# Substitutions in a nanobody against an Enterococcus VRR-NUC protein

The target is a VRR-NUC domain-containing protein from Enterococcus, possibly a single domain of it.

Target sequence: MVTDMQSEQSIQNEILIELSKKGYKAFRTNAGKVRTESGGVIKLLPKGHFDIYGYNPNDQTVFYIEVKNAKGKARPEQITFHKVLQKDGIVHGIARSAMDALMIVEEKIVGWGF

Starting binder, a 119-residue nanobody: QLQLVETGGGLVKPGGSLRLSCVVSGFTVSSYAMAWVRQAPGKELEWVSSINSKYGAIYYEDSVKGRFTISTDNAKNTLYLQMSSLKPEDTAVYYCARLQRAGQPHFYWGQGTQVTVSS

This is the structural model for those sequences.
Amino acid sequence: MVTDMQSEQSIQNEILIELSKKGYKAFRTNAGKVRTESGGVIKLLPKGHFDIYGYNPNDQTVFYIEVKNAKGKARPEQITFHKVLQKDGIVHGIARSAMDALMIVEEKIVGWGF
Amino acid sequence: QLQLVETGGGLVKPGGSLRLSCVVSGFTVSSYAMAWVRQAPGKELEWVSSINSKYGAIYYEDSVKGRFTISTDNAKNTLYLQMSSLKPEDTAVYYCARLQRAGQPHFYWGQGTQVTVSS
């Protein structure tokens, strides 16, 4: 038996691959701020934004997926984002595997894992 | 026509056990993501556990992991929550719920069953 905890990055990559195989459009996000070579600051997505977002091209529904390994927990900012998405009825959840992500997206679940 | 009916609540001492049941009619419990949520006095609703039998997916809130077990009996169209090692902070009204699907107007839930953990 091999005991390991898959990294969040590895899980994220698997999610993107498996969603793409099913015909969904999914993208990684960047949050926070980045400095340009000229010294300016570009404000990216808010810190509570989830790791992956996308849409189902067949019905134009959007989804947001936060990726965690087996022990990861939602941060307070992500819980705040969840509450907004839940109020608006937007597909979203925490995925700890590609199976979780497919389940959330295909079943259009609002708020899985929160 | 949809109904979720919770039973099994009651008064129990700390360390005790209860099994909550939710008999579902109007839809197949194994076809949807199902959940137990609870509301303690003066608090917001708290997600306790979720299950999607079709995917074999189960989630537990951290404070109940190792103490609570969610399951379904598909033949009886029933959702369960087995609670053990109960603590006073588990005192709440427990609701059986079907998680919302995007495009549907309602989160469906039952009327709840009271669980009181007290000396």
């Amino acid at each position: 038996m091999v005991t390991d905890m898959q990294s969040e990055q590895s899980i994220q990559n698997e999610i993107l691959i498996e969603l793409s195989k099913k015909g969904y459009k999914a993208f990684r996000t960047n949050a926070g701020k980045v400095r340009t070579e000229s010294g300016g600051v570009i404000k990216l997505l808010p810190k509570g934004h989830f790791d992956i977002y996308g849409y189902n091209p067949n019905d134009q529904t959007v989804f947001y997926i936060e990726v965690k390994n087996a022990k990861g927990k939602a941060r307070p900012e992500q819980i705040t984002f969840h509450k907004v998405l839940q109020k608006d009825g937007i597909v979203h959840g925490i995925a700890r595997s590609a199976m979780d992500a497919l389940m959330i997206v295909e079943e259009k679940i609002v708020g899985w894992g929160f | 026509q949809l109904q979720l009916v919770e039973t099994g609540g009651g008064l129990v001492k700390p360390g005790g056990s209860l099994r909550l049941s939710c008999v579902v009619s109007g839809f197949t419990v194994s076809s949807y993501a199902m959940a137990w949520v609870r509301q303690a006095p003066g608090k917001e609703l708290e997600w306790v556990s979720s299950i999607n039998s079709k995917y074999g997916a189960i989630y537990y809130e951290d404070s109940v992991k190792g103490r609570f077990t969610i399951s379904t009996d598909n033949a009886k169209n029933t959702l369960y929550l087995q609670m053990s090692s109960l603590k006073p902070e588990d005192t709440a009204v427990y609701y059986c719920a079907r998680l919302q699907r995007a495009g549907q107007p309602h989160f469906y839930w039952g009327q709840g069953t009271q669980v009181t953990v007290s000396s």

The site on the target includes helical residues Lys83, Met103 and Glu107, and a loop from Lys108 to Phe114. Numbering is sequential along each chain, not an antibody scheme. All structures and outcomes come from comparing computed models, not from measurement. Each mutant is compared with the baseline, the best design so far.

## A33D

Q: Binder Ala33, in CDR1, rests against target Ile109 and Trp112. What consequence does A33D have for binding?

A: Predicted binding becomes much weaker, so Ala33 stays. The binder cannot be placed reliably, possibly because burying a charge against these hydrophobic residues is costly.

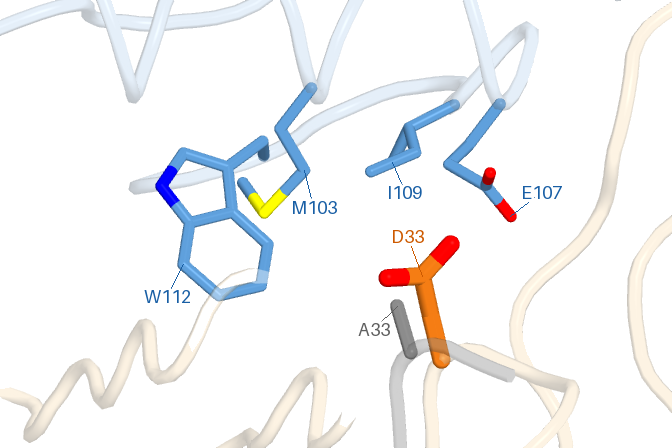
A33D near target Met103, Glu107, Ile109 and Trp112, with the old side chain gray, the new orange and the target blue. Here and below, any dashes link polar atoms that lie close in one sampled model; only those that persist from model to model count as bonds in the text.

## F107A

Q: Binder Phe107, in CDR3, has no lasting contact with the target. Does F107A make the nanobody bind better?

A: Yes, predicted binding goes up, and this mutant becomes the baseline. Alanine makes no lasting contact either, so contacts leave the gain unexplained.

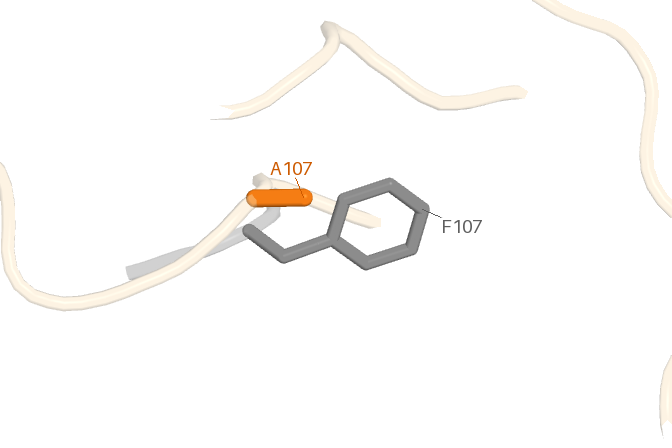
F107A, with no target residue close enough to draw.

## A33M/Y55M

Q: Binder Ala33 touches target Ile109 and Trp112. In CDR2, Tyr55 lies against target Met99, Met103 and Glu107 and hydrogen-bonds to Glu106 and Glu107. What's the verdict on A33M/Y55M?

A: Neutral: predicted binding is about the same, and the baseline stands. The pose shifts, with Met55 disengaged and Met33 reaching target Met103, Glu107 and Ile109. Binder Asn52 gains a hydrogen bond to target Glu107 as binder Lys54 loses its salt bridge, so gains may offset losses.

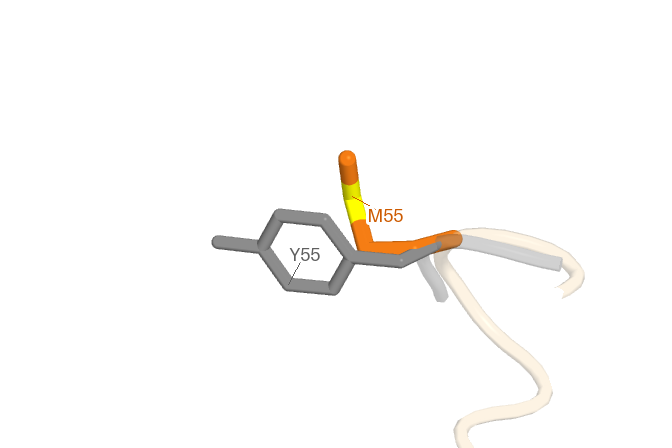
Y55M, with the old binder laid onto the new pose and no target residue near enough to draw.

## S50A/R101N

Q: Binder Ser50 (CDR2) touches target Trp112. Arg101 (CDR3) contacts target Lys108 and holds Glu107 by a salt bridge and a hydrogen bond to its backbone. Does S50A/R101N improve complementarity?

A: No, modelled binding worsens, and the pair is dropped. Ala50 keeps its contact, while Asn101 retains only the hydrogen bond. The lost salt bridge may contribute, but neither substitution is tested alone.

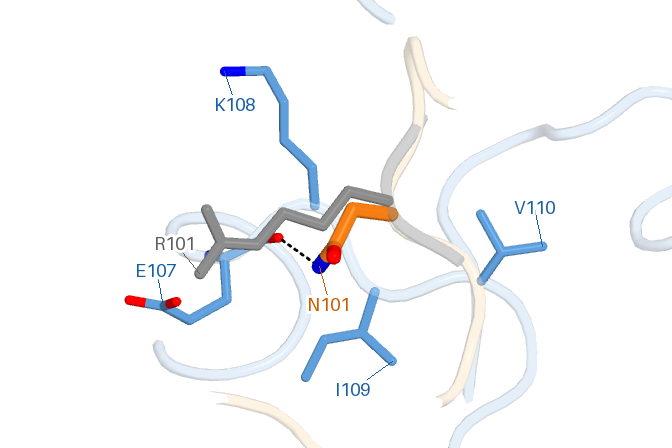
R101N beside target Glu107, Lys108, Ile109 and Val110.

## A57S/L99P

Q: Binder Ala57 (CDR2) meets target Met103 and Trp112, and Leu99 (CDR3) meets target Ile109. If the binder carried A57S/L99P, would binding get stronger?

A: No, it is predicted to weaken, so neither is kept. Ser57 trades target Met103 for a hydrogen bond to Asp100, and binder Pro99 and Ala33 both lose target Ile109. Reduced hydrophobic packing is a plausible cause.

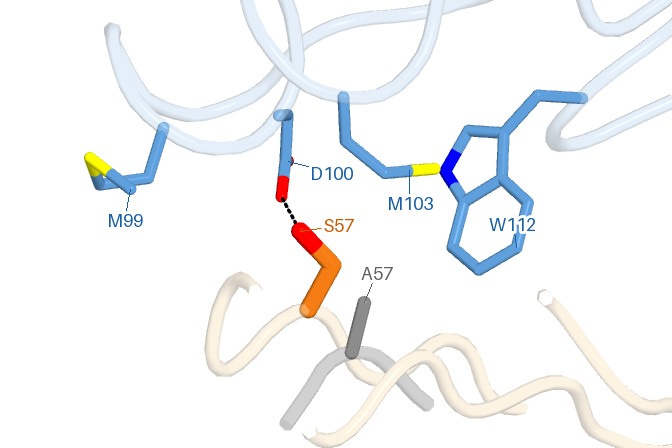
A57S among target Met99, Asp100, Met103 and Trp112.

## A33V

Q: Binder Ala33 sits against target Ile109 and Trp112. Does A33V help or harm binding?

A: It harms predicted binding greatly, and alanine stays. Valine keeps both contacts, but binder Leu99 loses target Ile109, and binder Tyr55 and Arg101 loosen their hold on target Glu107. A rigid, branched side chain may displace neighbours where flexible methionine allows another pose.

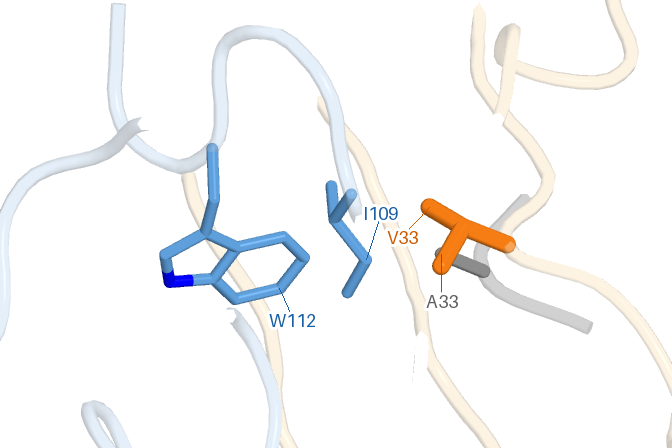
A33V against target Ile109 and Trp112.

## S31T/Y59G

Q: Binder Ser31 (CDR1) grazes target Glu107, and Tyr59 (CDR2) lies on target Trp112 and Gly113. What does S31T/Y59G do to binding?

A: Predicted binding becomes stronger, and both join the baseline. Thr31 stays peripheral, Gly59 only brushes target Trp112, and framework Trp47 gains target Gly113. Removing the ring may let the target loop settle closer, though neither substitution can be credited alone.

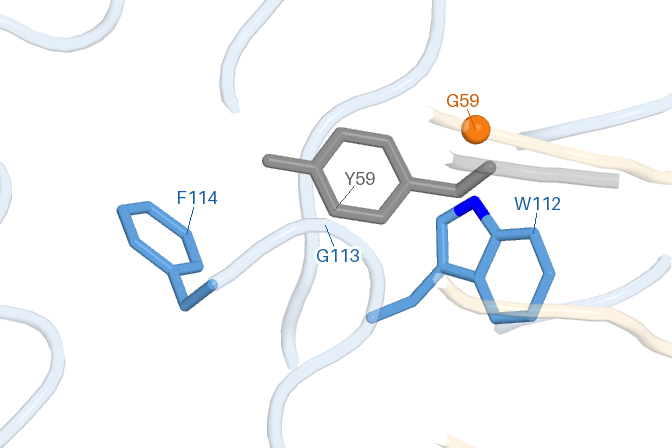
Y59G beside target Trp112, Gly113 and Phe114.

## L99W

Q: Binder Leu99 contacts target Ile109 and Trp112. Does L99W make the nanobody bind better?

A: No, it is predicted to bind far worse, so leucine stays. Tryptophan adds target Gly111 and a hydrogen bond to the Val110 backbone. However, binder Ala33 and Trp47 lose packing, and the salt bridge from framework Glu44 to target Lys83 breaks, suggesting that the bulk pries the interface apart.

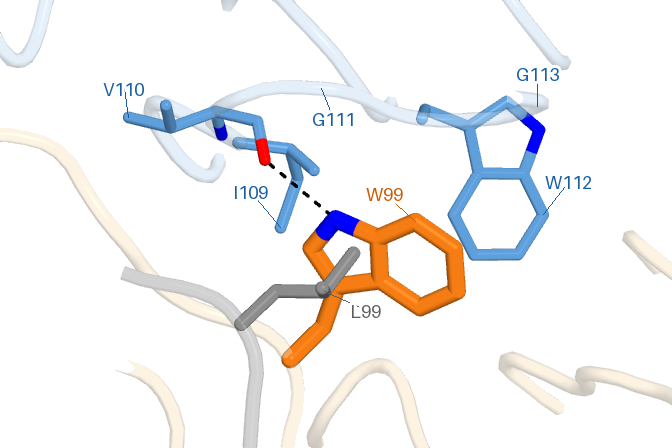
L99W along target Ile109 to Gly113.

## N52F

Q: Binder Asn52, in CDR2, lies against target Met103 and Trp112. What's the verdict on N52F?

A: Favourable: predicted binding improves, and Phe52 enters the baseline. It keeps both contacts and adds target Glu107 and Ile109. An aromatic ring probably covers this largely hydrophobic patch better than a small polar amide.

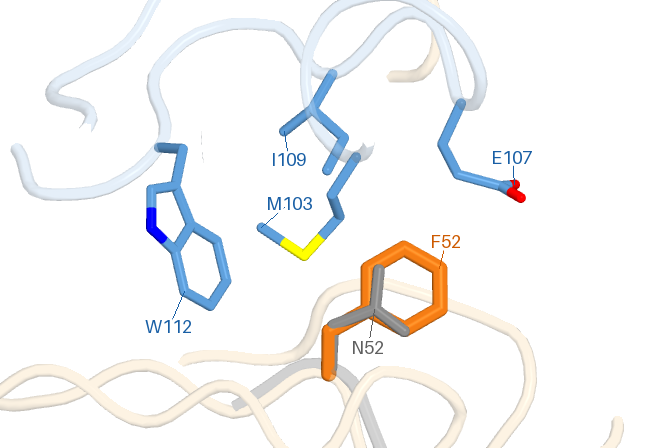
N52F among target Met103, Glu107, Ile109 and Trp112.

## Y55F/R101I

Q: Binder Tyr55 touches target Met103 and hydrogen-bonds to Glu107, with which binder Arg101 forms a salt bridge. Does Y55F/R101I improve complementarity?

A: No, computed binding is essentially unchanged, and the baseline stands. Phe55 keeps the packing without the hydrogen bond, while Ile101 only skims the target. The hydroxyl and this salt bridge appear dispensable here, so charge loss alone may not explain S50A/R101N.

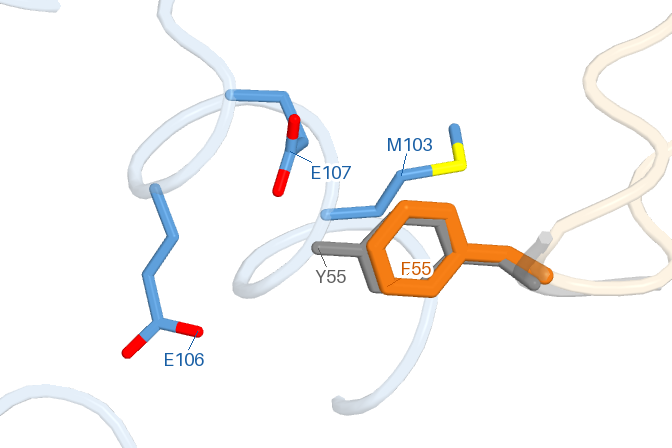
Y55F near target Met103, Glu106 and Glu107.

## A102G

Q: Binder Ala102, in CDR3, shares a backbone hydrogen bond with target Lys108. Would A102G strengthen binding?

A: No, binding is expected to stay about the same, and alanine remains. Glycine makes the same bond, which needs no side chain.

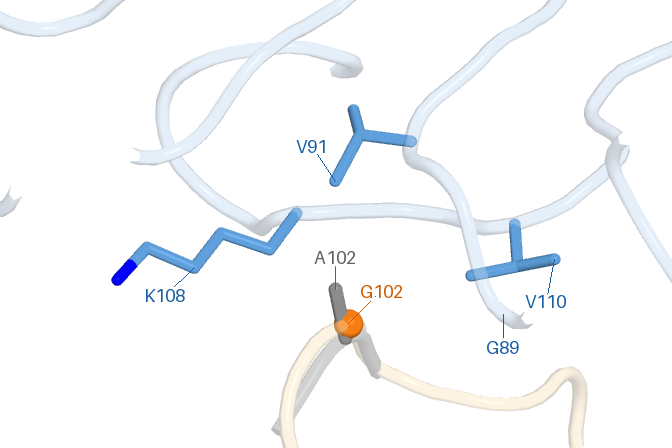
A102G near target Gly89, Val91, Lys108 and Val110.

## S50W/I51Y

Q: Binder Ser50 rests on target Trp112, which its CDR2 neighbour Ile51 hardly reaches. Does S50W/I51Y help or harm?

A: It harms predicted binding and is dropped. Tyr51 stays marginal, while Trp50 spreads over target Trp112, Gly113 and Phe114. Binder Trp47 loses target Gly113, which suggests crowding.

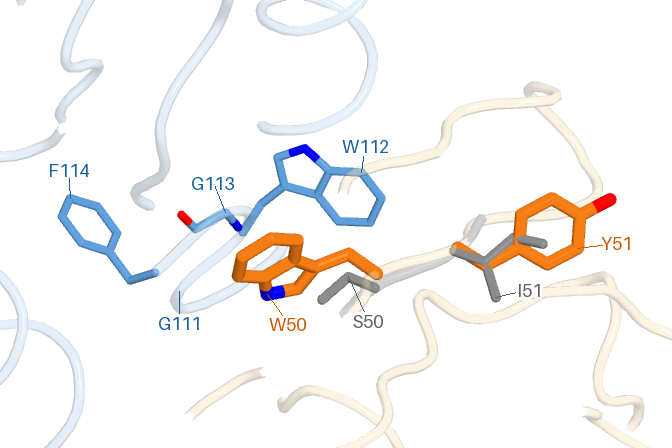
S50W/I51Y beside target Gly111 to Phe114.

## L99V

Q: Binder Leu99 leans on target Ile109. What consequence does L99V have?

A: Almost none is predicted, and leucine stays. Valine only brushes target Ile109 and Val110, so close packing here seems to contribute little.

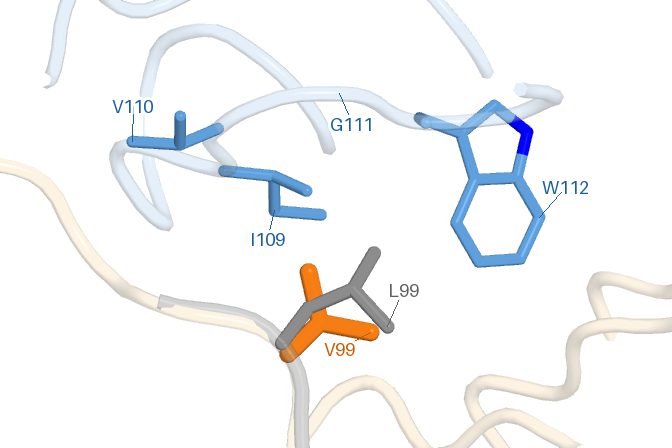
L99V near target Ile109 to Trp112.

## K54Q/Y55E

Q: Binder Lys54, in CDR2, forms a salt bridge with target Glu107, to which binder Tyr55 hydrogen-bonds. Does K54Q/Y55E make the nanobody bind better?

A: No, it is predicted to bind worse, and the baseline holds. Gln54 loses the bridge, and Glu55 puts a negative charge beside target Glu107, probably replacing attraction with repulsion. Elsewhere, target Lys73 switches from binder Asp62 to Glu61.

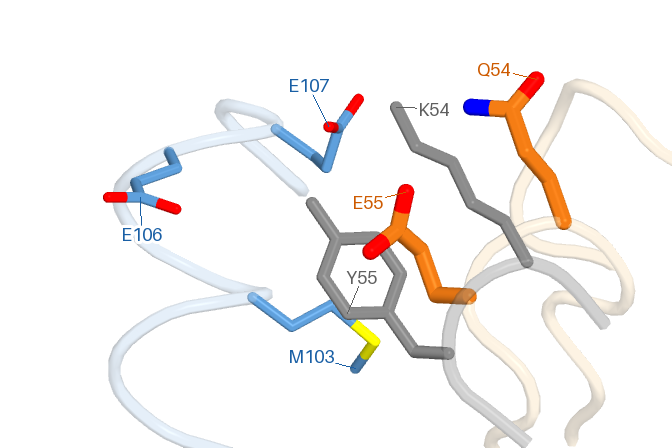
K54Q/Y55E near target Met103, Glu106 and Glu107.

## A33S/Y55H

Q: Binder Ala33 touches target Ile109 and Trp112, and binder Tyr55 covers target Met103 and Glu107. What's the verdict on A33S/Y55H?

A: Unfavourable, with far weaker predicted binding, so neither is kept. Ser33 leaves its hydrophobic partners to hydrogen-bond to target Glu107, His55 disengages, and the framework loses contacts with target Lys83, Gly113 and Phe114. New polar contacts apparently cannot repay these losses.

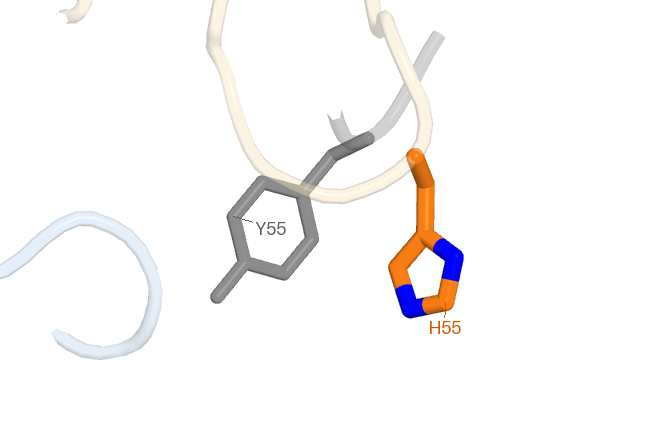
Y55H, with the old binder laid onto the new pose and no target residue within drawing range.

## I51M

Q: Binder Ile51 only grazes target Trp112. Does I51M improve complementarity?

A: No, modelled binding hardly changes, and isoleucine remains. Methionine is just as marginal, suggesting a minor role for this side chain at the interface.

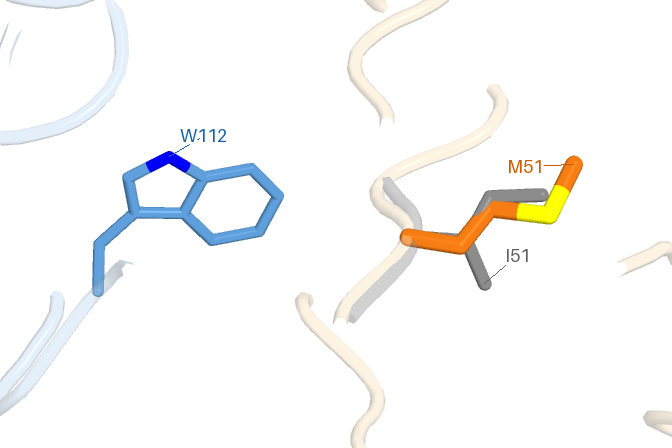
I51M near target Trp112.

## S50F

Q: Binder Ser50 contacts target Trp112. If the binder carried S50F, would binding get stronger?

A: No, it is predicted to weaken, so serine stays. Phenylalanine adds target Gly113 and Phe114, so the contacts alone do not explain the decline. As with tryptophan, the ring may be too large for the space.

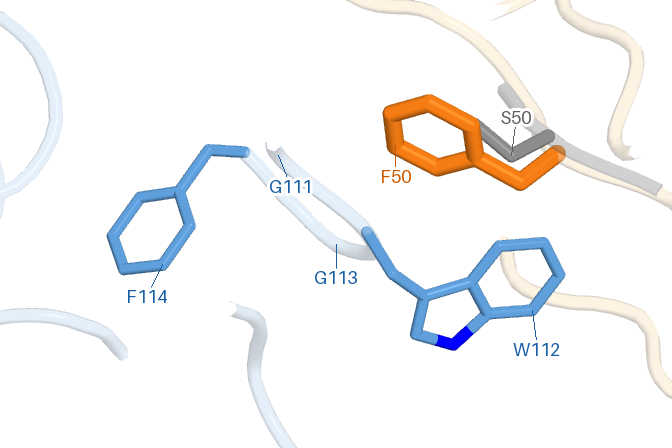
S50F against target Gly111 to Phe114.

## A102Y

Q: Binder Ala102 pairs backbone to backbone with target Lys108. Does A102Y help or harm?

A: Neither, really, in the prediction, and the baseline stands. Tyrosine keeps the bond and lies against target Thr61, Val91 and Lys108, while binder Gln100 gains a hydrogen bond to target Gln86. These additions seem to bring little net benefit.

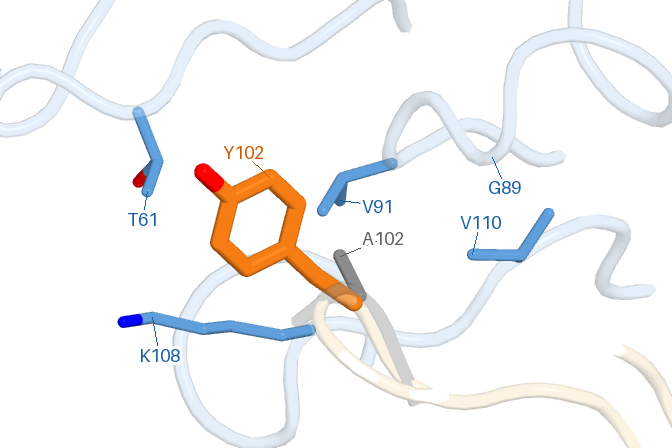
A102Y among target Thr61, Gly89, Val91, Lys108 and Val110.

## What this target wants from a binder

The best design carries S31T/N52F/Y59G/F107A and is predicted to bind far better than the start, with a confidently modelled interface.

Final sequence: QLQLVETGGGLVKPGGSLRLSCVVSGFTVSTYAMAWVRQAPGKELEWVSSIFSKYGAIGYEDSVKGRFTISTDNAKNTLYLQMSSLKPEDTAVYYCARLQRAGQPHAYWGQGTQVTVSS

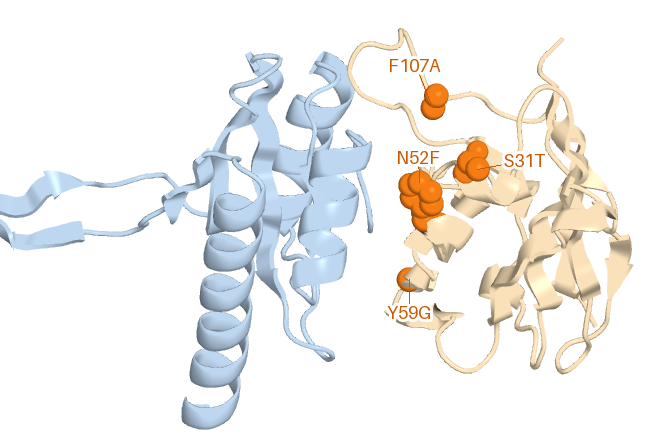
The final complex, with the target pale blue, the binder pale orange and the side chains that differ from the start as orange spheres.

The predictions favour hydrophobic cover for target Met103, Ile109 and Trp112: an aromatic ring at binder position 52, surrounded by small Ala33, Ser50 and Ala57. Near target Glu107 they favour Lys54 and a ring at 55, either tyrosine or phenylalanine.

Binder Gln100 and Ala102 hold target Val110 and Lys108 through backbone hydrogen bonds, and position 102 accepts small or large side chains. Framework Trp47 rests on target Gly113 and Phe114, while binder Glu44 and Asp62 pair with target Lys83 and Lys73. The models also prefer binder Ala107, and Thr31 together with Gly59.

The predictions argue against aspartate or valine at binder position 33, large rings at 50 and tryptophan at 99. Judging from paired substitutions, they also disfavour trading hydrophobic packing for hydrogen bonds, or placing an acid beside target Glu107.